Researcher: The target is a RimK family alpha-L-glutamate ligase from Bacillota: MPSAKNTVRRAVVVINAYTSLKSELHQPYAIAEALNARGVETDVLRNGLFPARLEQNTIACEWAEQYDFCVYLDKDKYLSKLLERAGMRLFNSSDAVEVCDDKLLTSIALSGIAPMPRTLPAPLCYTPGASVKEEMLVRAEQLLGYPMVVKECFGSLGKGVHLVHDRRELEAVAAGLKGVPHLFQTFIKESAGQDLRVIVIGGKVVCAMKRSSKTDFRSNAELGGEGTPYSPDGETIALCERVARALGLDYCGIDLLFAKGGMLVCEVNSNAFFGTIERVTGVDVAAHYADYLIETVYGKDKIV

The starting minibinder is: SELRRRYKALVIATIAYLAGLEPDIDIEKELEAIAAKLSERTGFEPDLVRFVIKEYLKNPEITVDEAVNKVEKYVGQ

In silico complex, binder last:
């Protein structure tokens, strides 16, 4: 029996069990603060103490009865699937997070929807002792030329991204990544050391920042890059909004490369950090997301 | 309880603010200024805000529930 007419709005922000970096804590707590300020009582909880469990014939979930919705800021696809199966409403959804966590699945999902650099899927290898095939490397060279980018499908903060300049470098990187899902991709030289980060909430562009690095071909702020406010044109806005909708994302950061033919999608982050872009643009991203979440969860009750 | 929920909001606002500071800010050196800003923002007395800041500095992985438990003990003394 409910303890009374339950008018208290409640949410949970879920973070990874192992999150410890200061930069990783701003986003969850800023969202929780913004929701609290708007009358949604919000907890910040970690994965890691088995809040959801597979029982013999059902899923037990300690959080399912306590919260109206979940802001899911972990990339752990197993917890997200368990929470949804237990009846929780997740923002972003488990499927959207899973697709965006894998750079190759993201690229496949956007084929025919958004332009991206030519991308070759490295074959998965299940044989620890196998050698990388010469013919694969020859074909990659023919299709992409040098320099080319080799990147791991999973990972963040520019880790696992390699610029290779010749066959010797390609062989070394490919051998090291043989057992790790990875891809080969055209290097977009006109975007070396710079890109565009765009925040999209509820299918609408909220803010954008140009990122630059003078010392690294990667431009993200965690690698020493700089950010300046950017006002995207209508075509770029439409592209970003199309990408977010195609992937079913309530919240994302989209990384765009500057290319001769226009913007190319480089990456889509379902849990993009917003501390830097807030400081650079003056846009309160946490407030925008809190407003969207509240309208989405509670606003349809008014329409009836 | 309603008071515990208000302490949770205080803890969350404090961590959000501290985690959003530029990396080169020395929180201990700026403690009084930070506490005054958070006191105004949250409506809690600066002494309690300073206590929460110090508990976070001791253990940046402190959970909201752990921090609120410490707040309740502190206020009850």
């Amino acid at each position: 029996m409910p303890s009374a007419k339950n008018t208290v709005r409640r949410a949970v922000v879920v973070i990874n069990a192992y999150t410890s970096l200061k930069s990783e804590l701003h986003q969850p707590y800023a969202i929780a603060e913004a929701l609290n300020a708007r009358g949604v009582e919000t907890d910040v909880l970690r994965n890691g103490l088995f809040p959801a469990r597979l029982e013999q014939n059902t899923i037990a979930c300690e959080w399912a009865e306590q919260y109206d919705f979940c802001v899911y800021l972990d990339k752990d696809k197993y917890l997200s699937k368990l929470l949804e199966r237990a009846g929780m409403r997740l923002f972003n959804s488990s499927d959207a997070v899973e697709v965006c966590d894998d750079k190759l699945l993201t690229s496949i999902a956007l084929s025919g929807i958004a332009p991206m650099p030519r991308t070759l899927p490295a074959p998965l290898c299940y044989t620890p002792g196998a050698s990388v095939k010469e013919e694969m490397l020859v074909r990659a060279e023919q299709l992409l030329g040098y320099p080319m980018v080799v990147k791991e499908c999973f990972g963040s903060l520019g880790k696992g991204v390699h610029l290779v300049h010749d066959r010797r470098e390609l062989e070394a990187v490919a051998a090291g990544l043989k057992g790790v899902p990875h891809l080969f991709q055209t290097f977009i030289k006109e975007s070396a050391g710079q890109d565009l980060r765009v925040i999209v909430i509820g299918g609408k562009v909220v803010c954008a920042m140009k990122r630059s690095s003078k010392t690294d071909f990667r431009s993200n702020a965690e690698l020493g890059g700089e950010g300046t406010p950017y006002s995207p044109d209508g075509e770029t806005i439409a592209l970003c909004e199309r990408v977010a909708r195609a992937l079913g994302l309530d919240y994302c950061g989209i990384d765009l490369l500057f290319a001769k033919g226009g913007m190319l999608v480089c990456e889509v982050n379902s849990n993009a950090f917003f501390g830097t872009i807030e400081r650079v643009t003056g846009v309160d991203v946490a407030a925008h997301y809190a407003d969207y979440l509240i309208e989405t969860v509670y606003g349809k009750d008014k329409i009836v | 309880s309603e008071l515990r929920r208000r302490y949770k909001a205080l803890v969350i606002a404090t961590i959000a603010y501290l985690a959003g500071l530029e990396p080169d800010i020395d929180i201990e050196k700026e403690l009084e200024a930070i506490a005054a800003k958070l006191s105004e923002r949250t409506g809690f007395e600066p002494d309690l805000v300073r206590f929460v800041i110090k508990e976070y500095l001791k253990n940046p992985e402190i959970t909201v529930d752990e921090a609120v438990n410490k707040v309740e003990k502190y206020v009850g003394q």

Modeller: All structures and binding effects here are computed predictions, not measurements.

Researcher: With Ile15Leu in the binder, is predicted binding stronger or weaker?

Modeller: Weaker, so the starting design remains our baseline. Either side chain rests against target Tyr29 from helix 1. The contacts don't explain the loss, though isoleucine's branching may fit the ring better.

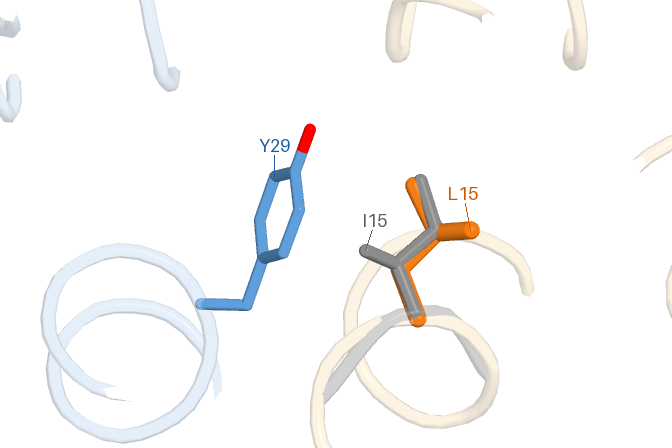
Ile15Leu beside target Tyr29, with the old side chain gray, the new one orange and the target blue. The close-ups each come from a single predicted structure, whose polar contacts are dashed; the text follows the consensus of the predictions, so the two can differ.

Researcher: Is Gly20Leu with Pro23Trp an improvement or a regression?

Modeller: A large predicted regression. In helix 1, Gly20 grazes target His26 and Arg279, whereas leucine presses against His26. The loop's Pro23 brushes target Lys22, while tryptophan finds no lasting contact. Added bulk or altered backbone preferences could be responsible, through either swap.

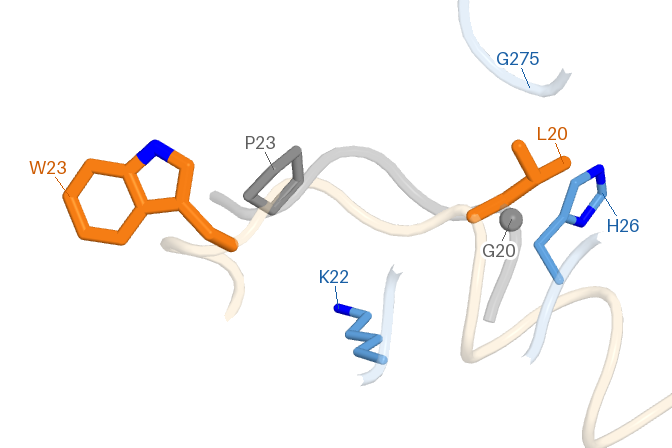
Gly20Leu and Pro23Trp with target Lys22, His26 and Gly275.

Researcher: If Lys29Glu is the only change, does binding stay the same?

Modeller: Yes, about the same in the prediction. This helix 2 position has no stable target contact with either charge. The swap isn't kept.

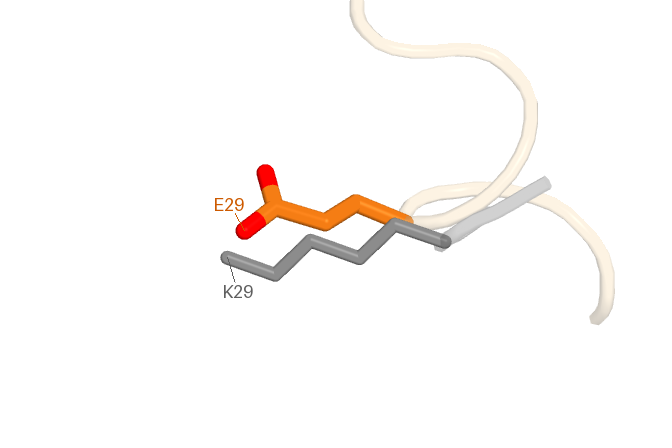
Lys29Glu, with no target residue close enough to draw.

Researcher: Does Leu57Gln weaken the interaction?

Modeller: No, modelled binding is essentially unaffected, and the baseline stands. Neither leucine nor the polar glutamine engages the target from this spot in helix 3.

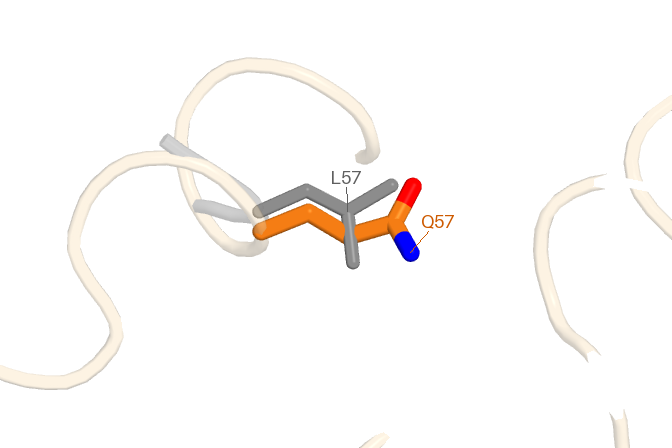
Leu57Gln, with no target residue near enough to show.

Researcher: Which word fits binding with Ile12Phe and Ala16Met: stronger or weaker?

Modeller: Much weaker, by prediction. In the baseline's helix 1, Ile12 nestles against target Tyr29, Ala32 and Glu33, while Ala16 meets Tyr29 and makes a backbone hydrogen bond to target His26. The variant can't be placed reliably. Larger side chains may hold the helices apart, but neither swap is tested alone.

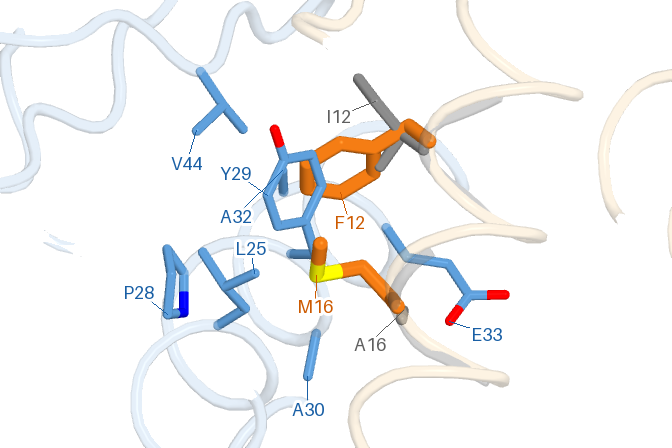
Ile12Phe and Ala16Met overlaid on the earlier pose, near target Tyr29, Ala32 and Glu33.

Researcher: Is Glu22Gln a step forward or back?

Modeller: Neither; it is predicted to perform on par and isn't adopted. This loop residue still lies against target Arg279 but loses its salt bridge, and binder Leu21 loses its backbone hydrogen bond to target Lys22. Neither bond appears essential.

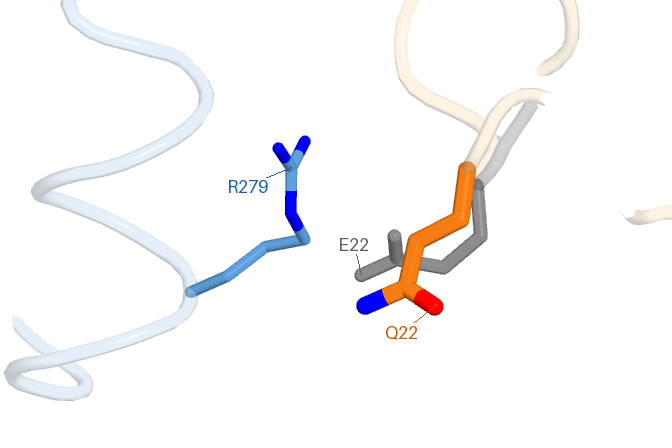
Glu22Gln beside target Arg279.

Researcher: Would Lys8Trp alone leave binding unchanged?

Modeller: No, computed binding decreases. Lys8, in helix 1, forms a salt bridge with target Asp43, despite the target's positive Arg10 nearby. Tryptophan instead covers target Glu41, Thr42 and Asp43, hydrogen bonding to Asn36 and the Thr42 backbone. Elsewhere, binder Leu21, Glu61 and Val64 lose their contacts with target Lys22, Ser20 and Tyr29, respectively. The losses seem to outweigh the local gains.

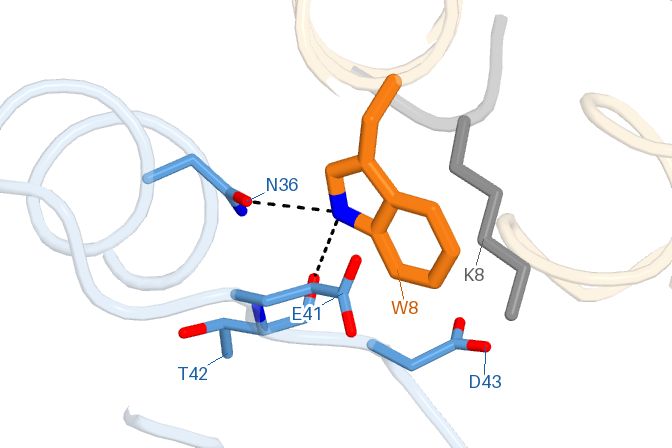
Lys8Trp with target Asn36, Glu41, Thr42 and Asp43.

Researcher: Do Ala16Glu and Pro60Arg together loosen the interaction?

Modeller: Yes, greatly in the prediction, which gives no dependable bound arrangement. Ala16 sits against target Tyr29, and the loop's Pro60 skims target Leu25. Glutamate may be too large and charged for that snug site, or the loop may need proline's stiffness.

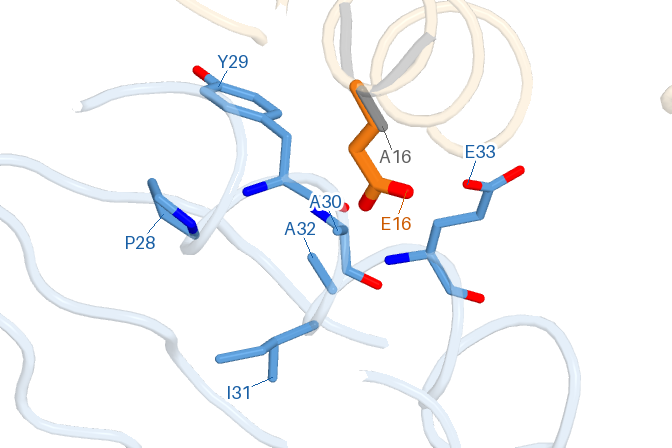
Ala16Glu overlaid on the earlier pose, near target Tyr29, Ala30 and Glu33.

Researcher: Stronger or weaker with Leu21Gln?

Modeller: Predicted binding is far weaker. Leu21 bonds to target Lys22 through its backbone, which glutamine could also do, yet the variant's placement becomes uncertain. That contact doesn't explain it; perhaps the hydrophobic side chain helps shape the binder's loop.

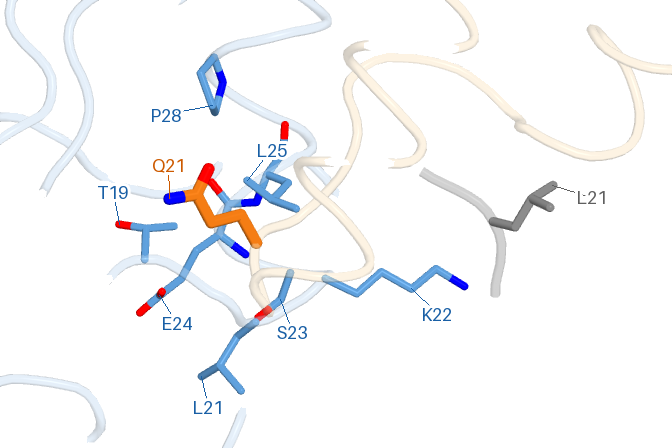
Leu21Gln overlaid on the earlier pose, near target Lys22 and Leu25.

Researcher: Do Ala9Glu and Ala19Gln improve on the baseline or fall behind?

Modeller: They are predicted to fall far behind. Both lie in helix 1. Position 9 goes from grazing target Asn36 to leaning on it, and position 19 stays against target Leu25 and His26. However, binder Leu21 loses its bond to target Lys22, and binder Glu61 leaves target Ser20. Glutamine may crowd its site, or glutamate may repel target Glu41.

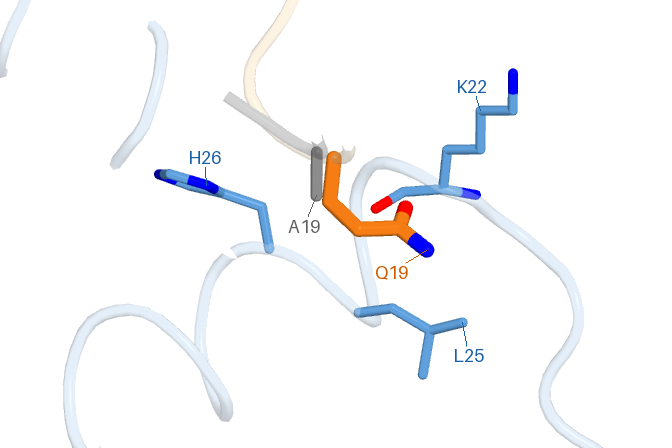
Ala19Gln with target Lys22, Leu25 and His26.

Researcher: With Ala9Arg as the only difference, does binding hold level?

Modeller: No, predicted binding increases, and this becomes the baseline. Where alanine hardly reaches target Asn36, arginine lies along it and forms a salt bridge with target Glu41. A long, positive side chain seems to suit this acidic edge.

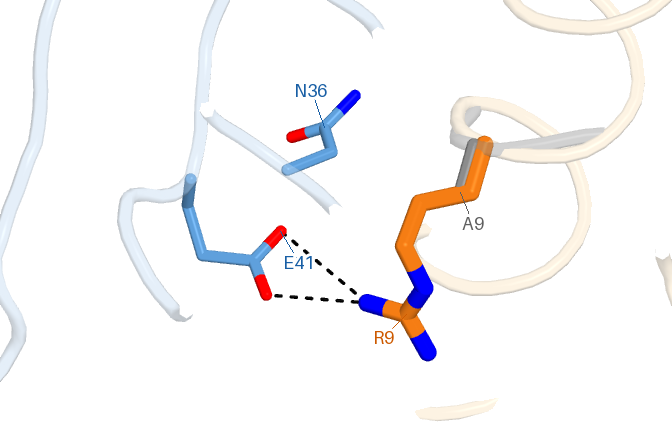
Ala9Arg with target Asn36 and Glu41.

Researcher: Does adding Leu18Thr and Pro23Asp weaken the interaction?

Modeller: No, the modelled interaction tightens, so both join Arg9 in the baseline. Position 18, in helix 1, only brushes target Lys22 before and after. In the loop, aspartate turns proline's glancing contact with that lysine into a salt bridge. Binder Glu22 also gains a backbone hydrogen bond to it, and binder Tyr56 settles against target Leu25. Charge pairing is a plausible cause, though neither swap is isolated.

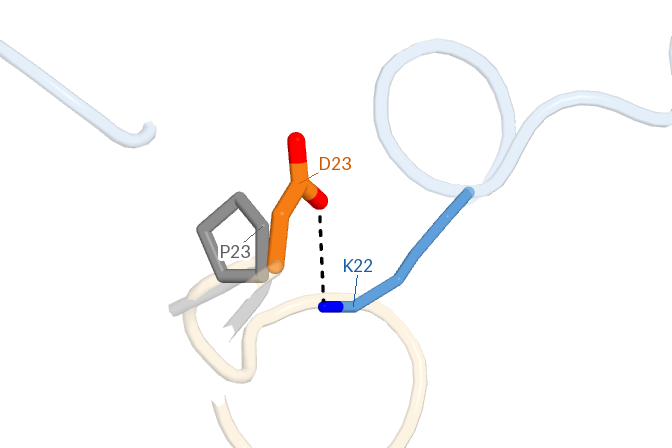
Pro23Asp beside target Lys22.

Researcher: Is binding stronger or weaker with Tyr56Arg?

Modeller: Much weaker, as computed. Tyr56 reaches target Leu25 from helix 3, while the arginine variant has no trustworthy placement. A charged group is probably a poor substitute for a ring against that hydrophobic residue.

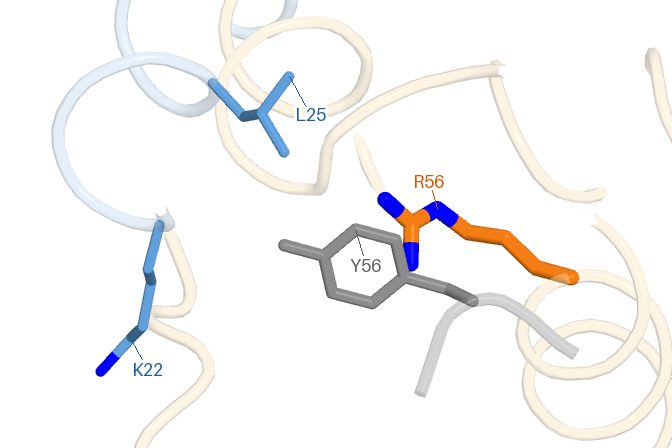
Tyr56Arg overlaid on the earlier pose, near target Lys22 and Leu25.

Researcher: Is Ala13Glu an improvement or a regression?

Modeller: A predicted regression. Ala13, in helix 1, touches target Glu33. Glutamate keeps that contact but brings negative charges together, so repulsion is the likely cost.

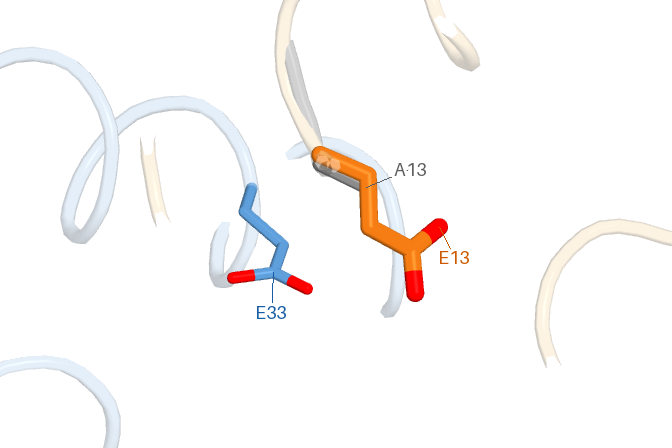
Ala13Glu beside target Glu33.

Researcher: Would binding remain the same with just Pro60Gly?

Modeller: No, it is expected to drop sharply. Proline lightly touches target Ser20, Leu25 and Arg46; glycine holds no steady contact. The binder shifts, its Glu22 and Asp23 lose their bonds to target Lys22, and its Tyr56 leaves target Leu25. Proline's rigidity may keep this loop and its neighbours in position.

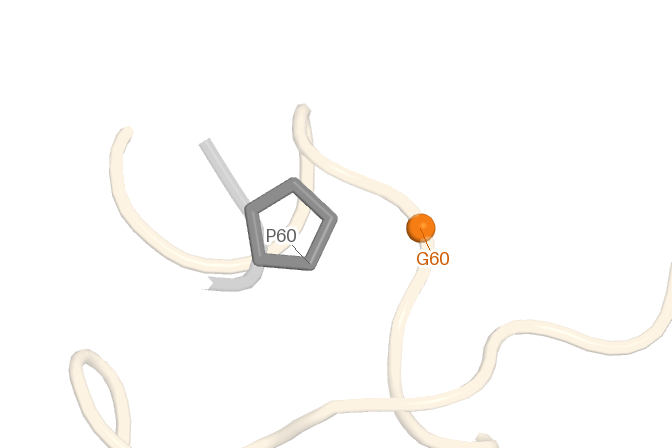
Pro60Gly, with the old binder laid onto the new pose and no target residue close enough to draw.

Researcher: Do Ile12Trp and Glu22Asp weaken binding?

Modeller: Yes, severely in the prediction, leaving no reliable bound structure. Tryptophan may overfill Ile12's site among target Tyr29, Ala32 and Glu33. The shorter aspartate could also disturb the loop's contacts with target Lys22 and Arg279, so the cause stays open.

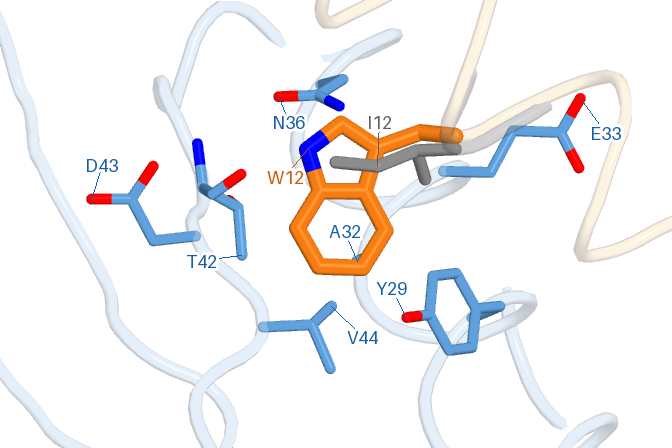
Ile12Trp overlaid on the earlier pose, near target Tyr29, Ala32, Glu33 and Asn36.

Researcher: Which design comes out best overall?

Modeller: The one carrying Ala9Arg, Leu18Thr and Pro23Asp, which has a confidently modelled interface and better predicted binding than the start: SELRRRYKRLVIATIAYTAGLEDDIDIEKELEAIAAKLSERTGFEPDLVRFVIKEYLKNPEITVDEAVNKVEKYVGQ

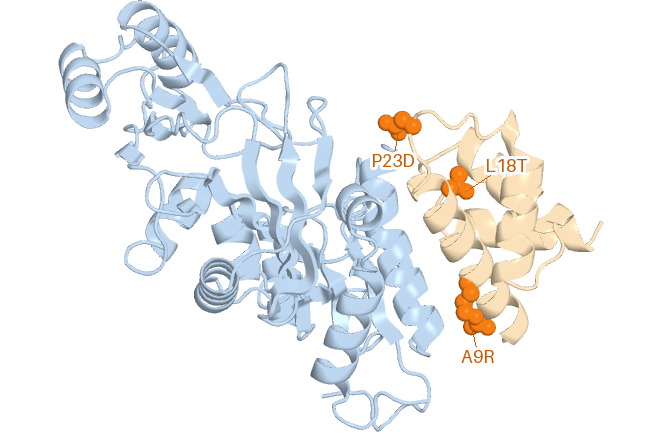
The final complex, with the target pale blue, the binder pale orange and the changed side chains as orange spheres.

Researcher: What does this target want from a binder?

Modeller: The predictions favor a compact, nonpolar face on helix 1: Ile12, Ala13, Ile15, Ala16 and Ala19 against the target helix bearing Leu25, His26, Tyr29 and Glu33. Binder Tyr56 and Val64 extend that packing.

Around it, they favor complementary charges: binder Lys8, Arg9 and Arg41 opposite target Asp43, Glu41 and Glu33, respectively, and binder Asp23, introduced alongside Thr18, opposite target Lys22.

They also favor keeping the binder's Leu21 and Pro60, whose value exceeds what their contacts suggest. They disfavor glutamate at binder position 13, leucine at 15, tryptophan at 8 and arginine at 56. Extra bulk at 12, 16, 19 or 20 looks risky too, although that evidence comes only from paired swaps.